# Shaping a minibinder against a DUF7698 domain-containing protein

An arginine stands out in the binding site of this DUF7698 domain-containing protein, placing a positive charge beside a glutamine and a largely nonpolar patch of helix and strand.

Target sequence: MKNAIYEKLAQDWKEHRIPKGEWNPEVLWAYKNTYAKNEHLDFKDLVEEEKIPALVKELRRVGINEFTISSSWGDLVSRLAVWQAEGARICGITTVLYEGTGIEPTEEKHAALLMKI

Starting minibinder, 68 residues: NPLFSLGLSRRNYEKLSREAEEKVARGEAFTFEDSYRELKGLLSELTMEIIYAVIALQAVNKYLRENQ

Backbone model:
């Protein structure tokens, strides 16, 4: 992930200076949970419908215009409808990497929706 | 299947799922504009986005599980 905003977030995280309220919690958790080799923040299926409007406002405010959603759970339809209501568009399919767990370093590819705002 | 309650036929579901899997196998990028055109005129544009998104996500994940 390349962007001055991502560099600030990474530095604040590393130095344990994440101030309460400076970063939207969903952005922080997406940063923590997105394997660093990925081009985009990946929200997986972690953003509840009620949190999507505030998240979209934050992403626009900080200039994060593209991100991914990499879940196929059954409530995805209703969540996508809320994302669309906030002006996000579902632009295509890409792959994201999850960091493998276990003894050897492995990487897992997962399908993800490319979202644009 | 919630996609069928949105008005998608099983024939169209199977067709779009196969298309998504074939595109992944060829290493092709997708855009939804290209995939929309088969459904245009049947459902709203936003509904079609959601339908294709869910189908394509599931099809690509299936392909990756089988070929990873």

All structures and binding outcomes here come from computation, and none has been measured.

The binder's fourth helix lies across the site, with its Glu49 near target Arg89 and its Leu64 near target Lys109. Each variant makes substitutions in the parent, meaning the best binder so far. Residues belong to the binder unless marked as the target's.

## 1. Leu6→Ala and Leu64→Arg

Would adopting Leu6→Ala and Leu64→Arg improve on the parent? No, the prediction is a large setback. In the parent, Leu6 grazes target Val77, and Leu64 rests against target Lys109 and His110. The variant cannot be placed reliably on the target. A positive charge near that lysine may be unwelcome, but shortening residue 6 could matter too.

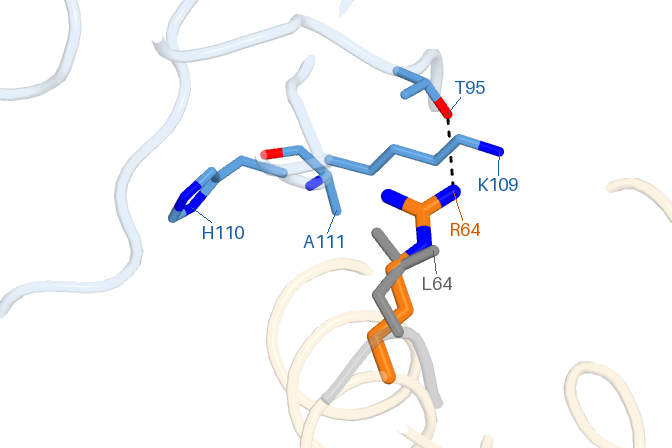
Leu64→Arg, with the old side chain gray, the new one orange, and target Thr95, Lys109, His110 and Ala111 blue. The close-ups each come from a single predicted structure, whose polar contacts are dashed; the description keeps to bonds found in a majority of the models.

## 2. Tyr52→Trp and Tyr63→Trp

Is the variant with Tyr52→Trp and Tyr63→Trp a stronger binder than the parent? Yes, it is predicted to be stronger, and both substitutions carry forward. Tyr52 has no lasting contact, whereas Trp52 reaches target Ile90 and Gly92. Residue 63 stays unengaged. Elsewhere, Leu6 settles against target Val77, while Phe32 loses its backbone hydrogen bond to target Cys91 and its contact with target Ile93. The larger ring at 52 plausibly covers the strand better, though neither substitution is tested alone.

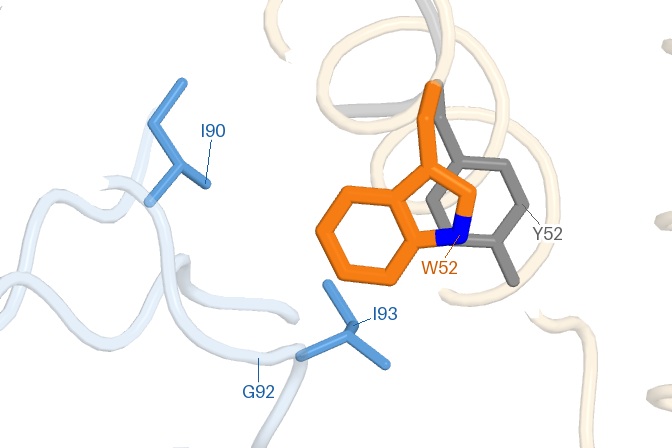
Tyr52→Trp beside target Ile90, Gly92 and Ile93.

## 3. Leu6→Tyr and Leu46→Ile

Do Leu6→Tyr and Leu46→Ile make a weaker or stronger partner? Much weaker, the modelling suggests. Tyr6 still meets target Val77, but Ile46 gives up leucine's packing against target Gln84 and Arg89 and its backbone hydrogen bond to that glutamine. Glu49 also loses its salt bridge to target Arg89, and Pro2 leaves target Val77. Either branching near the backbone at 46 or bulk at 6 could disturb the fit.

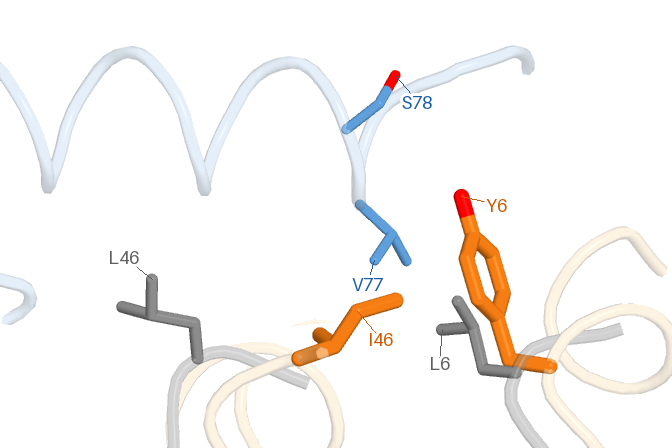
Leu46→Ile and Leu6→Tyr with target Val77 and Ser78, the parent overlaid on the new pose.

## 4. Ile50→Trp

Does Ile50→Trp undermine what the parent does well? Yes, predicted binding falls sharply. Ile50 nestles against target Val77, Leu80, Ala81 and Gln84. Tryptophan leaves the valine and alanine and extends to target Trp83, Ala88, Arg89, Ile90 and Met115. Meanwhile, Leu46 and Glu49 lose their hydrogen bonds to target Gln84, suggesting that the ring gains its reach by crowding its neighbours.

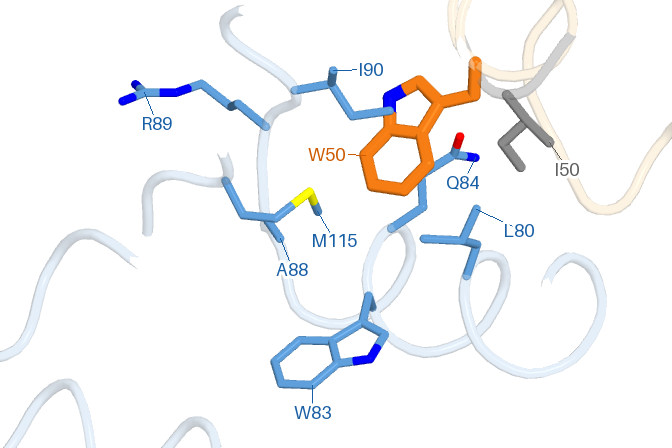
Ile50→Trp among target Leu80, Trp83, Gln84, Ala88, Arg89, Ile90 and Met115.

## 5. Ile50→Phe and Asn61→Asp

Would switching to Ile50→Phe and Asn61→Asp improve the design? No, it is a predicted setback. Phe50 trades target Val77 and Ala81 for target Ile90 and Met115, while Asp61 preserves the hydrogen bond to the backbone of target Ala111. The binder shifts, gaining hydrogen bonds through Ser9 and Glu45 but losing that of Leu46, and Pro2 and Leu6 leave target Val77. Again, an aromatic ring seems too bulky at 50.

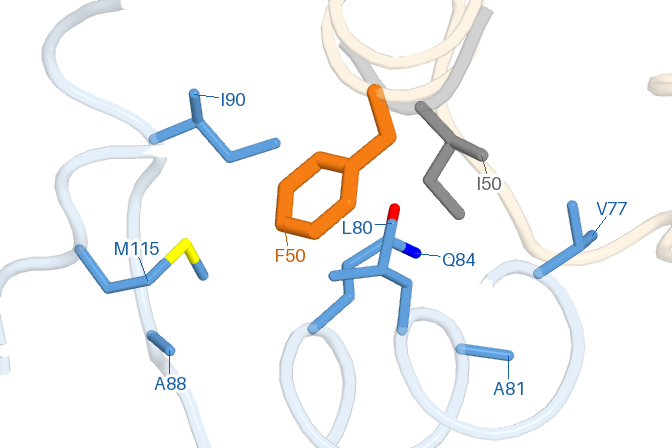
Ile50→Phe among target residues including Val77, Leu80, Gln84, Ile90 and Met115.

## 6. Leu3→Gln

Does the Leu3→Gln variant bind more strongly than the parent? No, it is computed to be far weaker. Leu3 only brushes target Val77, and glutamine finds no lasting partner. Pro2 also loses that valine, and Leu46 loses target Gln84, so the leucine may help seat the binder more than its light contact suggests.

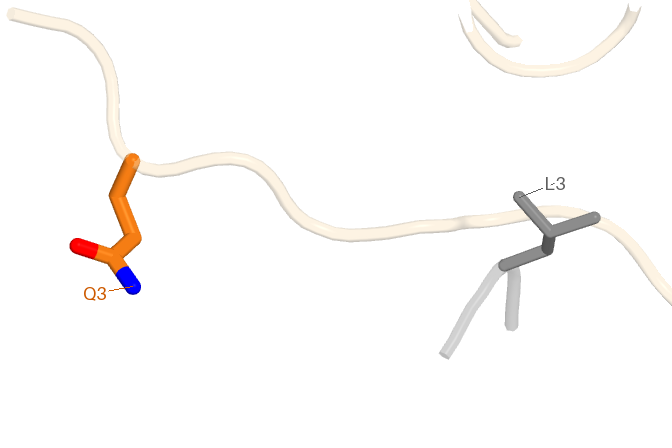
Leu3→Gln, with the parent overlaid on the new pose and no target residue near enough to draw.

## 7. Leu3→Glu

Is the Leu3→Glu variant a weaker or stronger partner? Far weaker, by prediction. A charge replaces the nonpolar side chain near target Val77, and no dependable bound arrangement emerges. Together with the glutamine result, this suggests that position 3 needs hydrophobic character.

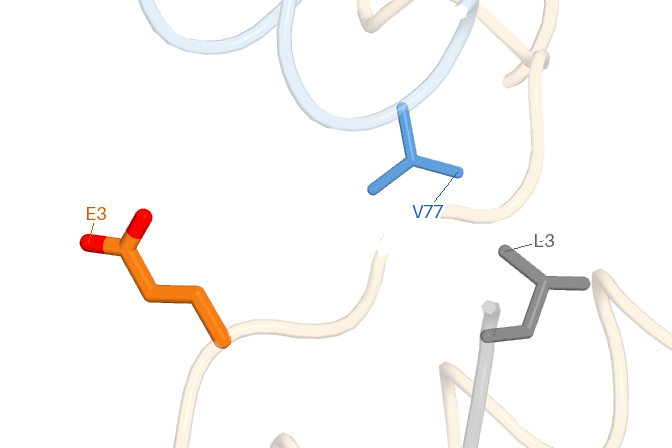
Leu3→Glu near target Val77, with the variant overlaid on the parent's pose.

## 8. Pro2→Ser

Does Pro2→Ser undermine the parent's fit? Yes, severely, according to the prediction. Proline's ring lies against target Val77, and serine loses that contact. A small polar side chain is probably a poor match for valine's methyl groups.

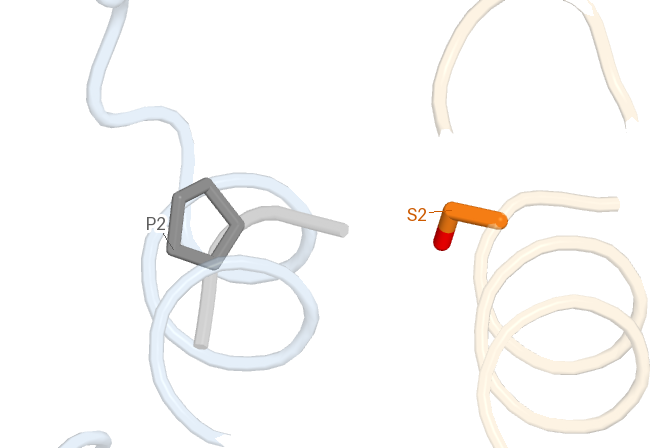
Pro2→Ser, with the parent overlaid on the new pose and no target residue within drawing range.

## 9. Ala53→Gly and Gln58→Arg

Would taking up Ala53→Gly and Gln58→Arg improve on the parent? Yes, the predicted improvement is large, and this variant becomes the parent. Ala53 contacts target Ile90 and Leu113, whereas glycine merely skims the latter. Residue 58 has no stable target contact before or after, and Glu49 gains packing against target Arg89. Removing a methyl group may let the helix settle, or arginine may act indirectly, but the contacts do not explain so large a gain.

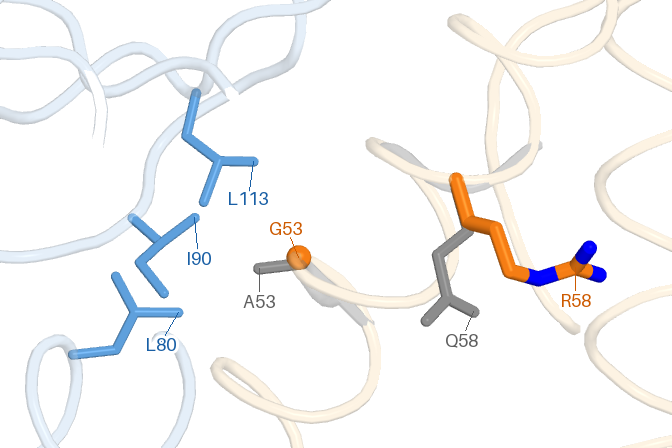
Ala53→Gly and Gln58→Arg with target Leu80, Ile90 and Leu113.

## 10. Glu49→Val and Gln68→Asp

Is the variant with Glu49→Val and Gln68→Asp a stronger binder? No, it is expected to be far weaker. Glu49 forms a salt bridge with target Arg89 and hydrogen bonds with target Gln84 and the backbone of target Ile90. Gln68 bonds to the backbone of target Lys109. Valine's side chain can supply none of glutamate's polar interactions, a likely cause, although the variant yields no trustworthy pose and both substitutions may contribute.

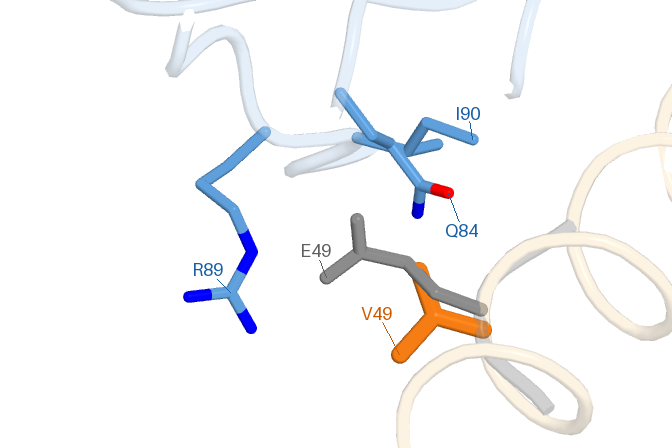
Glu49→Val near target Gln84, Arg89 and Ile90, with the variant overlaid on the parent's pose.

## 11. Glu49→Trp and Ala56→Tyr

Do Glu49→Trp and Ala56→Tyr give a weaker or stronger partner? Much weaker, it appears from the model. Trp49 only grazes target Gln84 and Ile90, with glutamate's polar bonds gone. Tyr56 meets target Ile93, as alanine does. Leu46 also loses target Arg89, and Ile50 loses target Val77. The contacts point toward position 49 without clearing the tyrosine.

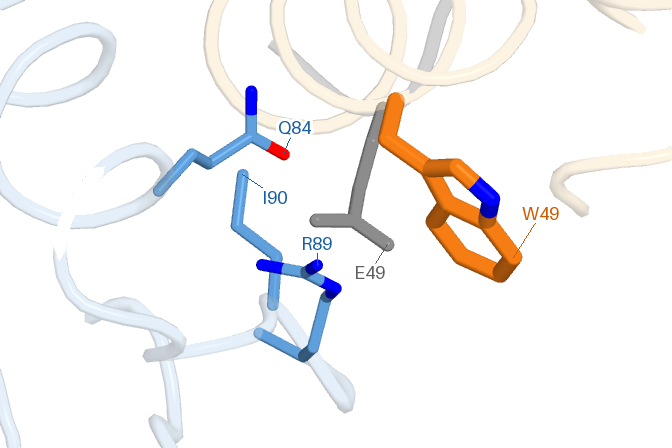
Glu49→Trp beside target Gln84, Arg89 and Ile90.

## 12. Leu64→Asp and Gln68→Tyr

Do Leu64→Asp and Gln68→Tyr undermine the parent's hold? Yes, modelled binding drops steeply. Asp64 leaves target Lys109 and His110 and lightly touches target Ser71, while residue 68 moves its hydrogen bond from the backbone of target Lys109 to that of target Ser72. The binder shifts, and Asn61 loses target Ala111. Leucine's nonpolar packing may be what keeps this end in place, though tyrosine could also draw it away.

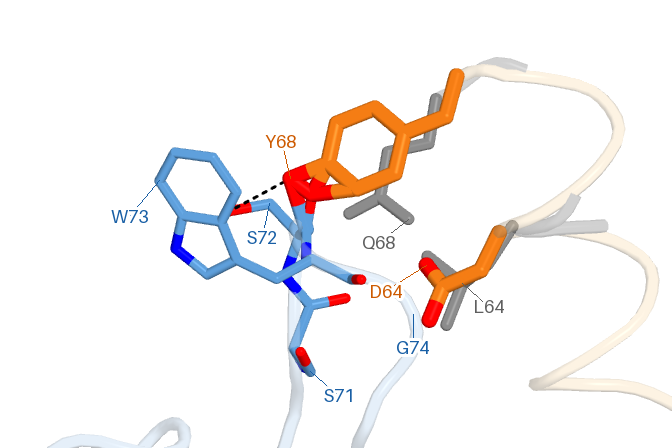
Gln68→Tyr and Leu64→Asp with target Ser71, Ser72, Trp73 and Gly74, the parent overlaid on the new pose.

## 13. Glu49→Asp and Ala56→Ile

Would moving to Glu49→Asp and Ala56→Ile improve the design? No, a setback is predicted. Aspartate keeps the charge but loses the salt bridge and hydrogen bonds, probably because it is a carbon shorter. Ile56 still contacts target Ile93, while Trp52 loses target Ile90 and Gly92. Short reach at 49 and bulk at 56 could both play a part.

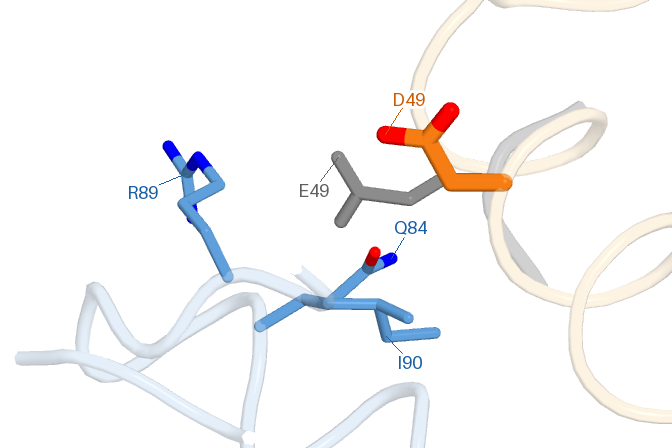
Glu49→Asp beside target Gln84, Arg89 and Ile90.

## 14. Met48→Ile

Is the Met48→Ile variant a stronger binder than the parent? Yes, it is computed to be stronger and becomes the parent. Neither side chain at this fourth-helix position engages the target consistently, so the contacts leave the gain unexplained.

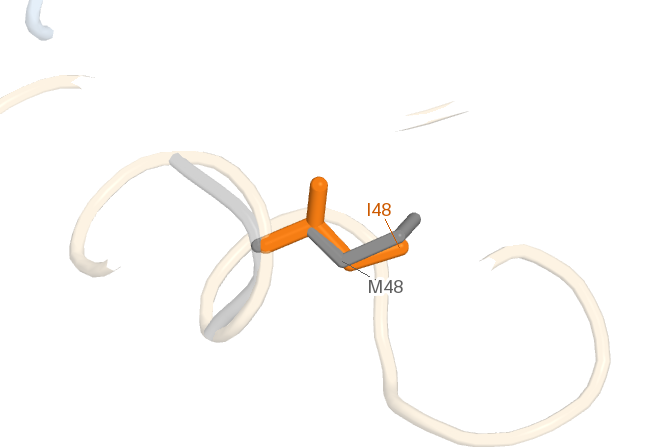
Met48→Ile, with no target residue close enough to draw.

## 15. Glu49→Trp

Does Glu49→Trp alone make a weaker or stronger partner? Far weaker, the prediction indicates. Without glutamate's bonds to target Gln84, Arg89 and Ile90, the binder finds no convincing placement. This substitution is therefore costly even without the tyrosine that accompanies it in variant 11.

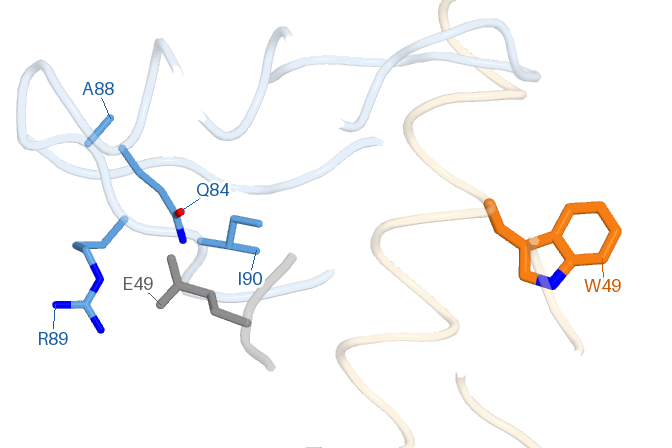
Glu49→Trp near target Gln84, Ala88, Arg89 and Ile90, with the variant overlaid on the parent's pose.

## 16. Gln68→Ala

Does Gln68→Ala undermine what the parent does well? No, predicted binding keeps pace. Alanine gives up packing against target Glu108 and Lys109 and the hydrogen bond to that lysine's backbone, while Val54 picks up target Leu76. The terminal contacts may be worth little, or the new contact may offset them.

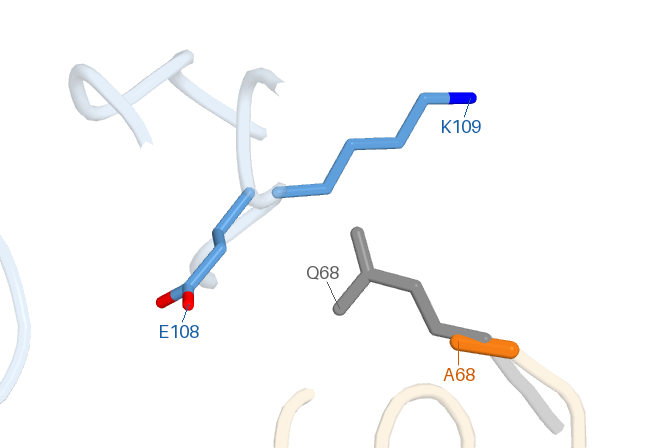
Gln68→Ala beside target Glu108 and Lys109.

## 17. Pro2→Ala and Leu57→Ile

Would adopting Pro2→Ala and Leu57→Ile improve on the parent? No, it is modelled as a lateral change, and the parent stays. Unlike serine, Ala2 maintains contact with target Val77, which suggests that nonpolar character matters more than proline's ring. Ile57 loses target Ser71 but keeps target Ala111, Ala112 and Leu113.

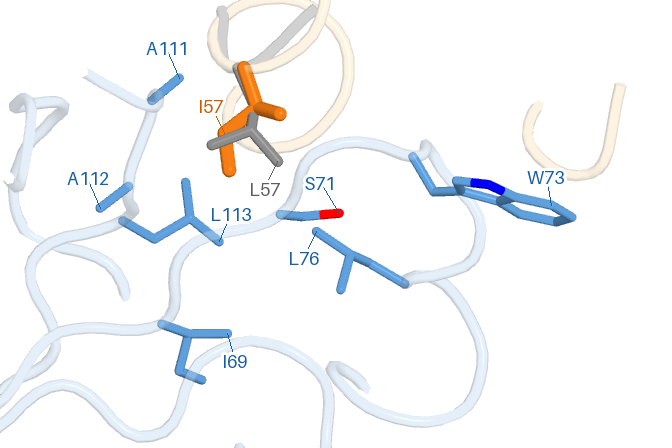
Leu57→Ile among target residues including Ser71, Ala111, Ala112 and Leu113.

## What this target wants

Variant 14 ranks best overall and is predicted to bind far better than the start, with a confidently modelled interface. It carries Met48→Ile, Tyr52→Trp, Ala53→Gly, Gln58→Arg and Tyr63→Trp.

Final sequence: NPLFSLGLSRRNYEKLSREAEEKVARGEAFTFEDSYRELKGLLSELTIEIIWGVIALRAVNKWLRENQ

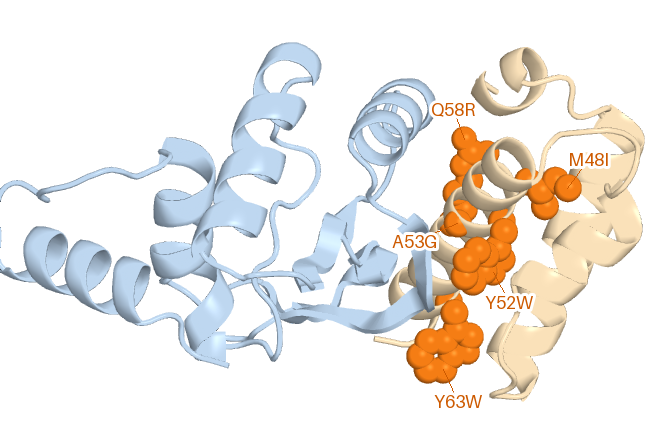
The final complex, with the target pale blue, the binder pale orange, and side chains that differ from the start as orange spheres.

The predictions favor glutamate at 49, with the charge and reach to engage target Gln84, Arg89 and the backbone of target Ile90. Around it they favor leucine at 46, a medium aliphatic side chain at 50, and nonpolar residues at 2, 3 and 6 near target Val77. Farther along, they support leucine or isoleucine at 57, a hydrogen-bonding residue at 61 and leucine at 64, while 68 tolerates alanine. Ile48 is favored on its own, whereas Trp52 with Trp63 and Gly53 with Arg58 are supported only as pairs.

The predictions argue against replacing Glu49, putting aromatic rings at 50, or making positions 2 and 3 polar. Charge at 64 also looks unfavorable, although that evidence comes only from paired substitutions.